Mutating an antibody Fv against a bacterial Roadblock/LAMTOR2 domain-containing protein

Target sequence: MLQAITKILNNLRSVDGVQACVVVDRDGLLIAKEESTEMNNAEELASLFARAIHSFERSTKTGLKGENIQQLIIERQGDEKLIMSVSSLFILAVMARSNINLGLLRIEMKETIRLLTPLLES

Starting Fv: VH: EVQLVQSGAEVKKPGSSVKVSCKASGGNFNLFRISWVRQAPGQGLEWMGVIIPLTDRANYAQKFQGRVTITADESTSTAYMELSSLRSEDTAVYYCARGSVVRSHFDYWGQGTLVTVSS VL: NFMLTQPHSVSESPGKTVTISCTRSSGDIGWSTIQWYQQRPGSAPTTVIYENDKRPSGVPDRFSGSIDSSSNSASLTISGLKTEDEADYYCQSRDSSTLYYVFGGGTKLTVL

Modelled complex:
């Protein structure tokens, strides 16, 4: 089971420009990761991803009469983007170089969520 | 549908150990989070610890660190909680409860196991 | 670590509305989801609210949950109180980055 999850994540990680990808539960717990370069702070980042999603979901629920957030993209100083896709079950997040092909990445992340969902449904 | 069935009530002497089992049926046991929660007579719910069979990851409440061990046997879909150095204040009903590996709520609970610690 | 504080008891008459609070001691109530459990004497707890405001199948819509950032608290609201609602109620959350679960102290609801 964990091997199947890891294999699916490794396919996403292999997309050109992806440095790491993580699966995070709804409340910020790191479930699984795959990385091209070592990450020392994956658990802290997972917590921050969930907090960011929760904060925006609350804001859009009250201020934008919101549907739930599907994706959040953060461009950081330096050569980094953080892309978070939200499903009903979990958060899929990718850390990538700033010049990544976002169109391709979004397609691959949607497919990754589709493949992971039945494996993470109990 | 998930069902959790616990081992029967136990009477123990102070200083001994108890090991309570929790057998799951239905669902995929690897994708569970199995928590142990106890309730002393007339008291509230007290979380003791959790195991995730998928990653073999366990964590314990600080109050029980060093006295509690939680394990899982995937081949039998059974979780175990062992509490050592028993004292009279450990008299309680012990529940196992599960959530899915990606959620924080406990959606299925065992029937509870009364452990009585008396001389 | 953080604590969840609930009133020890609340009471109200049939047909009325009661609200049970759950206040987080440190950090933000919105960092993690809040669950609510009902426990009748001699029985295991059952979920009445999960993920702040969602009801499991079979839970009447007179049970509702909410979060208030300004008071750093969650609330369970039960409208149209029935005598069958008399029970103990617990809130629960988890630390956002770890496998550390926290229960509130519990609230005894009496329906007079």
């Amino acid at each position: 089971m964990l091997q199947a999850i890891t294999k699916i994540l490794n396919n996403l990680r292999s997309v050109d420009g992806v440095q790491a990808c993580v699966v995070v539960d709804r409340d910020g717990l790191l479930i699984a990761k795959e990385e091209s370069t070592e990450m020392n702070n994956a658990e802290e980042l997972a917590s921050l991803f969930a907090r960011a999603i929760h904060s925006f979901e609350r804001s859009t629920k009250t201020g934008l009469k919101g549907e739930n957030i599907q994706q959040l993209i953060i461009e950081r100083q330096g050569d980094e983007k953080l892309i978070m896709s939200v499903s009903s079950l979990f958060i899929l997040a990718v850390m990538a170089r700033s010049n990544i092909n976002l169109g391709l990445l979004r397609i691959e992340m949607k497919e990754t969520i589709r493949l992971l969902t039945p494996l993470l449904e109990s | 549908e998930v069902q959790l069935v616990q081992s029967g009530a136990e009477v123990k002497k102070p200083g001994s150990s108890v090991k309570v089992s929790c057998k799951a049926s239905g669902g995929n046991f690897n994708l569970f989070r199995i928590s142990w929660v106890r309730q002393a007579p007339g008291q509230g719910l007290e979380w003791m610890g959790v195991i995730i069979p998928l990653t073999d990851r366990a964590n314990y409440a600080q109050k029980f660190q060093g006295r509690v061990t939680i394990t899982a046997d995937e081949s039998t879909s059974t979780a175990y909680m062992e509490l050592s150095s028993l004292r009279s204040e450990d008299t309680a009903v012990y529940y196992c409860a599960r959530g899915s590996v990606v959620r924080s709520h406990f959606d299925y609970w065992g029937q509870g196991t009364l452990v009585t610690v008396s001389s | 670590n953080f604590m969840l504080t609930q009133p020890h008891s609340v009471s109200e008459s049939p047909g009325k509305t009661v609200t049970i609070s759950c206040t987080r001691s440190s950090g933000d109530i919105g960092w993690s989801t809040i669950q609510w459990y009902q426990q009748r004497p001699g029985s295991a707890p059952t979920t009445v609210i999960y993920e702040n405001d969602k009801r499991p199948s079979g839970v009447p819509d007179r049970f509702s949950g909410s979060i208030d950032s300004s008071s750093n608290s969650a609330s369970l609201t039960i409208s149209g109180l029935k005598t069958e609602d008399e029970a103990d109620y617990y809130c629960q959350s988890r630390d956002s980055s770890t496998l550390y679960y926290v229960f509130g102290g519990g609230t005894k609801l009496t329906v007079l």

The site on this Roadblock/LAMTOR2 protein centred on a loop carrying Asp25, Arg26, Asp27 and Leu29. The antibody's heavy chain also met the target's hydrophobic Met1, Leu2, Leu89 and Leu120, while its light chain faced Arg51, His54 and Arg58. Numbering is sequential along each chain, and residues without a heavy-chain or light-chain label belong to the target. All structures and binding effects were computed, not measured.

The starting Fv was the initial reference. Heavy-chain R33K+V102Y with light-chain S96W altered, respectively, a salt bridge to Asp25, packing against Leu89 and Leu120, and hydrogen bonds to Leu29, Ser47 and Arg51. This mutant was a far poorer predicted binder. It could not be placed reliably, so crowding by the two aromatic rings was only a possible explanation.

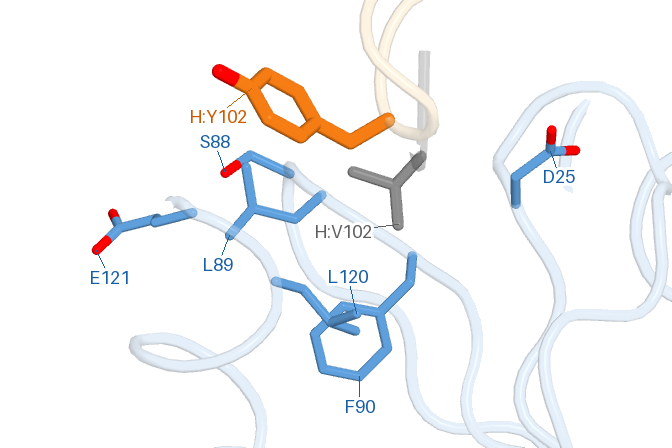
Heavy-chain V102Y near Leu89 and Leu120, with the old side chain gray, the new one orange and target residues blue. Each close-up shows one of several predicted models, with close polar atoms joined by dashes; the text follows the consensus of the predictions, so the two can differ.

Light-chain W31S+T33V+R94S replaced a tryptophan lying against Arg51, a threonine hydrogen-bonded to Asp27 and an arginine paired with Asp25. The set was predicted to be severely damaging. No dependable complex emerged, perhaps because the acidic loop lost two polar partners at once.

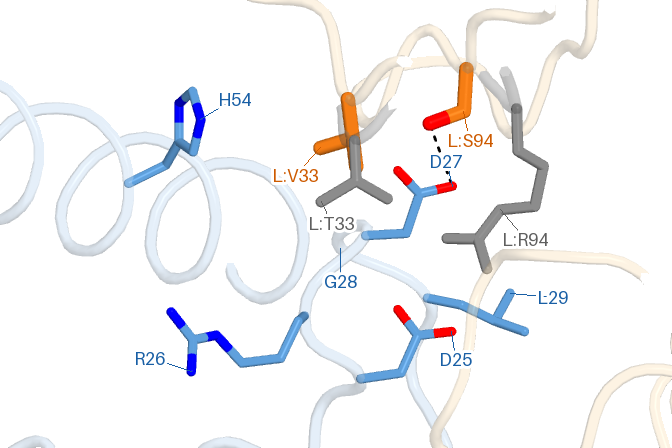
Light-chain R94S+T33V beside Asp25 and Asp27.

Heavy-chain L31M+R33K with light-chain T33N changed the residues contacting Leu120 and Ser122, Asp25, and Asp27, in that order. Predicted binding was much poorer. The mutations were chemically mild, and without a trustworthy structure the cause remained unclear.

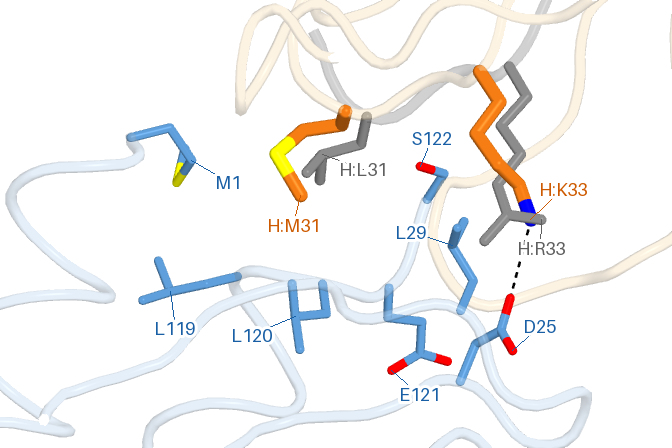
Heavy-chain L31M+R33K near Leu120, Ser122 and Asp25.

Next came heavy-chain T55I+V102T with light-chain S32T. The old threonine had no stable contact, the valine lay against Leu89 and Leu120, and the serine against Asp27. The mutant was a better predicted binder and became the reference. Both new threonines preserved the packing, as their modest size would suggest, and the isoleucine grazed Leu30 and Ile31. Elsewhere, heavy-chain Arg57 gained a salt bridge to Glu43 and several hydrogen bonds rearranged, so the benefit may have been indirect.

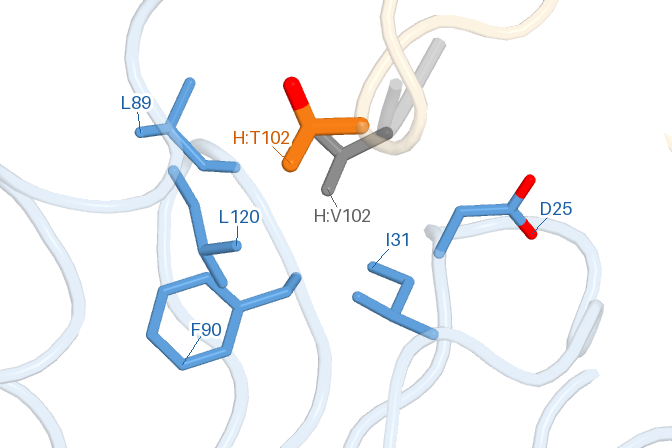
Heavy-chain V102T beside Leu89 and Leu120.

Heavy-chain L54P+S100T with light-chain W31L affected packing on Leu2 and Ile5, a hydrogen bond to Ser122, and packing on Arg51. A far poorer predicted binder resulted, with no reliable binding geometry. Proline restricts the backbone and might have distorted CDR-H2, although its effect was not isolated.

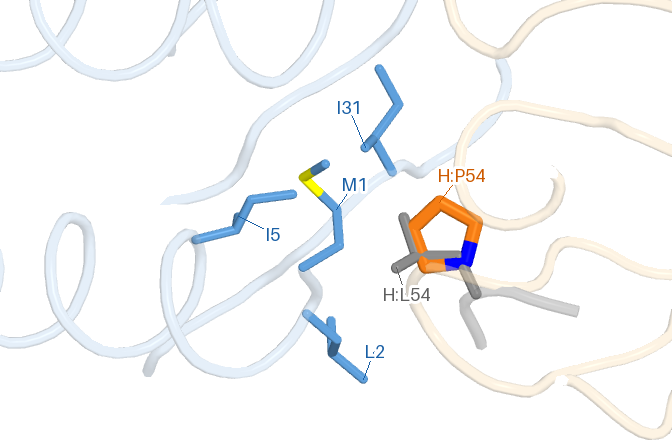
Heavy-chain L54P near Leu2 and Ile5.

Light-chain G30D+W31D+T33S rewrote CDR-L1, where the glycine backbone bonded to Arg58, the tryptophan covered Arg51 and the threonine held Asp27. This was predicted to be strongly damaging. Light-chain Asp30 formed a salt bridge with Arg58 and light-chain Asp31 rested on Arg51, but the serine only brushed Asp27, and heavy-chain Ser100 released Ser122. The lost hydrogen bonds may have outweighed the new charge pair.

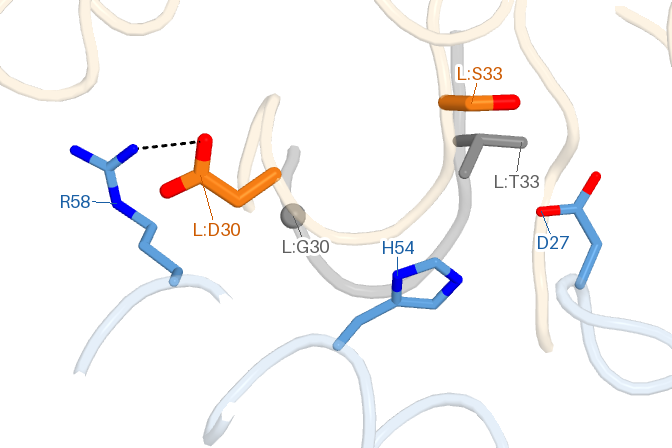
Light-chain G30D+T33S with Asp27, His54 and Arg58.

Light-chain W31D+T33S was then combined with heavy-chain S100H, at the serine bonded to Ser122. This combination was predicted to be advantageous and was carried forward. The histidine bonded to the Leu120 backbone, light-chain Asp31 skimmed Arg51, and light-chain Ser33 kept both hydrogen bonds to Asp27. The shared pair of mutations thus appeared in opposite outcomes, plausibly depending on whether the accompanying change let CDR-L1 hold Asp27.

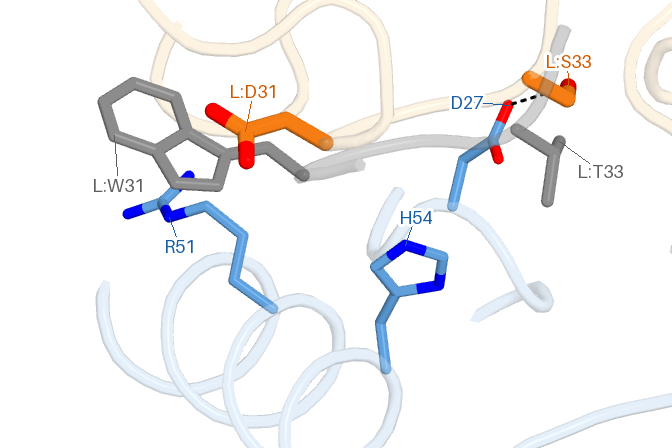
Light-chain T33S+W31D beside Asp27 and Arg51.

Heavy-chain N28S+L54W+H100L altered a faint contact with Met1, packing on Leu2 and Ile5, and the new bond to Leu120. The mutant was a much poorer predicted binder. The tryptophan reached Ile31 in place of Ile5, the leucine lay against Ser122 without a hydrogen bond, and the serine made no lasting contact. Two light-chain bonds to Asp27 also vanished, suggesting that the disturbance spread across the interface.

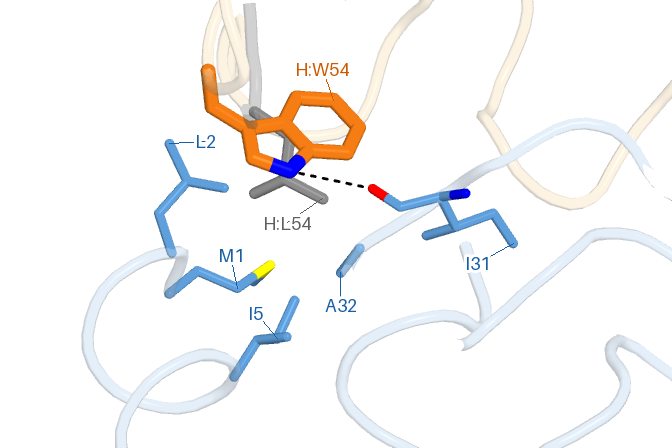
Heavy-chain L54W among Leu2, Ile5 and Ile31.

Heavy-chain A58T, at a position without steady contact, accompanied light-chain G30D+R94F. In the reference, the glycine backbone bonded to His54, and the arginine paired with Asp25 and Asp27 while lying on Leu29. The result was a better predicted binder and the new reference. The phenylalanine retained the Leu29 packing, the threonine stayed free, and heavy-chain Ser104 bonded to Asp27. Light-chain Asp30, Asp31 and Glu51 formed salt bridges with the target's Arg58, Arg51 and Arg26, respectively, which probably compensated for the two surrendered.

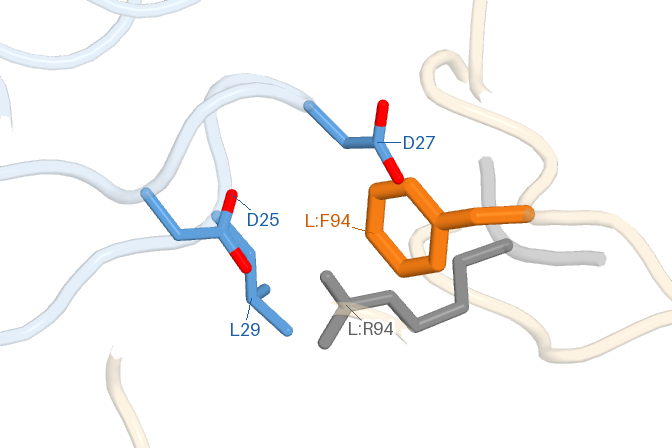
Light-chain R94F near Asp25, Asp27 and Leu29.

Heavy-chain L31F with light-chain S33M+S96N changed a leucine against Met1 and Leu120, and serines bonded to Asp27 and Arg51. The predicted damage was large. The phenylalanine traded Leu120 for Leu119, and the methionine left Asp27 for His54. The asparagine bonded to Ser47 and the Asp27 backbone, apparently a poor substitute for a hydroxyl gripping that aspartate's side chain.

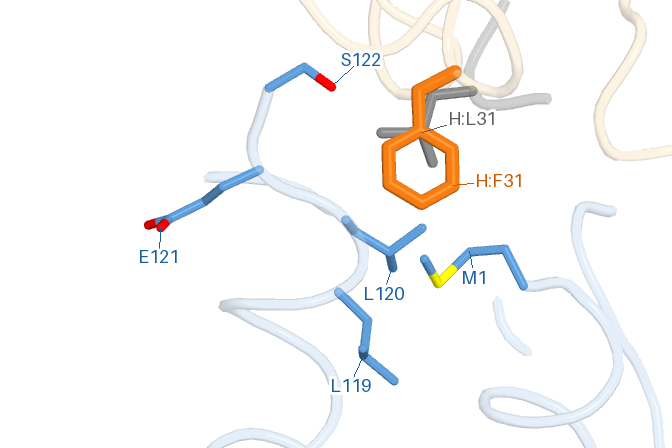
Heavy-chain L31F beside Met1, Leu119 and Leu120.

Heavy-chain R57A+V101I with light-chain F94R replaced an arginine paired with Glu43 but close to Lys33, a valine on Ile31 and the phenylalanine on Leu29. This gave a far poorer predicted binder. The restored arginine regained Asp25 and Asp27, and the isoleucine added contact with Leu120, but the salt bridges to Glu43, Arg51 and Arg26 disappeared. Charge pairs spread across the site may have mattered more than those recovered.

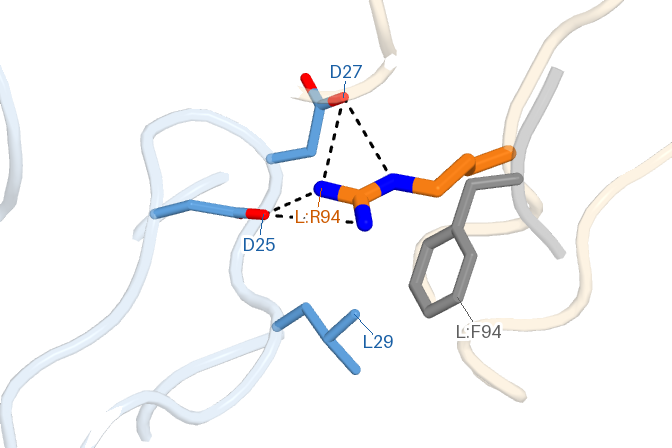
Light-chain F94R with Asp25, Asp27 and Leu29.

Heavy-chain L31Y+R33Y+L54V exchanged the two leucines covering Met1, Leu2, Ile5 and Leu120, along with the arginine paired with Asp25. Together these were predicted to be highly damaging. No credible complex was obtained, though tyrosine could not have supplied the lost positive charge.

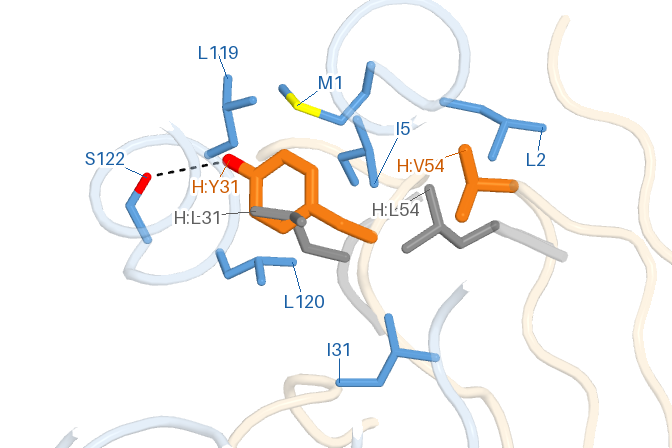
Heavy-chain L31Y+L54V near Met1, Leu2, Ile5 and Leu120.

Heavy-chain N28M+R103K altered marginal contacts with Met1 and Asp25, while light-chain D31R reversed the charge facing Arg51. Binding was predicted to be much poorer, and the Fv's placement was uncertain. Repulsion between the two arginines was a plausible contributor.

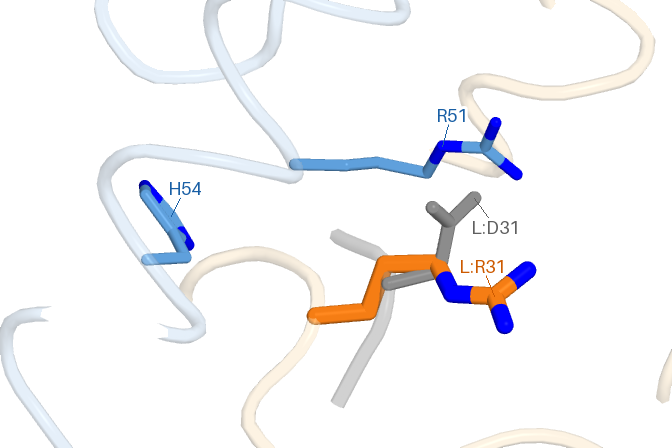
Light-chain D31R beside Arg51 and His54.

Heavy-chain S104H with light-chain D30Q+N52Y changed a hydrogen bond to Asp27, a salt bridge to Arg58 and a glancing contact with that same arginine. The mutant was a far poorer predicted binder. The histidine pressed against the acidic loop and bonded to Asp25, the glutamine lay on Arg58, and the tyrosine found no steady partner. Light-chain Asp28 took over the pairing with Arg58, but the Arg51 salt bridge and one light-chain Ser33 bond to Asp27 were lost, possibly because the larger histidine shifted the fit.

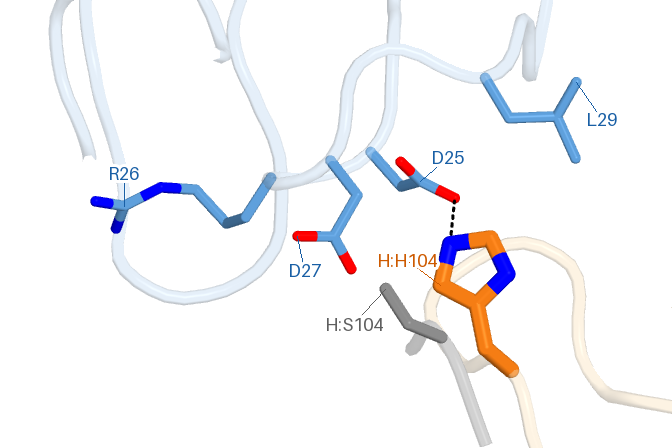
Heavy-chain S104H near Asp25, Asp27 and Leu29.

The best design, a far better predicted binder than the start, carried heavy-chain T55I+A58T+S100H+V102T and light-chain G30D+W31D+S32T+T33S+R94F, and its interface was modelled with confidence.

Final Fv: VH: EVQLVQSGAEVKKPGSSVKVSCKASGGNFNLFRISWVRQAPGQGLEWMGVIIPLIDRTNYAQKFQGRVTITADESTSTAYMELSSLRSEDTAVYYCARGHVTRSHFDYWGQGTLVTVSS VL: NFMLTQPHSVSESPGKTVTISCTRSSGDIDDTSIQWYQQRPGSAPTTVIYENDKRPSGVPDRFSGSIDSSSNSASLTISGLKTEDEADYYCQSFDSSTLYYVFGGGTKLTVL

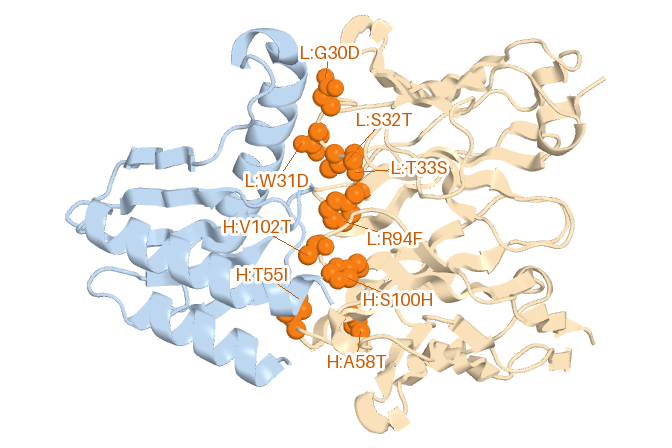
The final complex, with the target pale blue, the Fv pale orange and side chains differing from the start as orange spheres.

Because mutations always came in groups, preferences at single positions remained inferences. The predictions favored small hydroxyl side chains around Asp27, at light-chain 32 and 33 and heavy-chain 104, with heavy-chain Arg33 and Arg57 paired to the target's Asp25 and Glu43. They also favored acidic residues at light-chain 30, 31 and 51, opposite the target's arginines. Hydrophobic contact came from leucines at heavy-chain 31 and 54, compact branched residues at heavy-chain 55, 101 and 102, and light-chain Phe94, while heavy-chain His100 bonded to the Leu120 backbone. The combinations to avoid, by these predictions, loosened the hold on Asp27, put a positive charge opposite Arg51, or replaced heavy-chain Leu31, Arg33 or Leu54.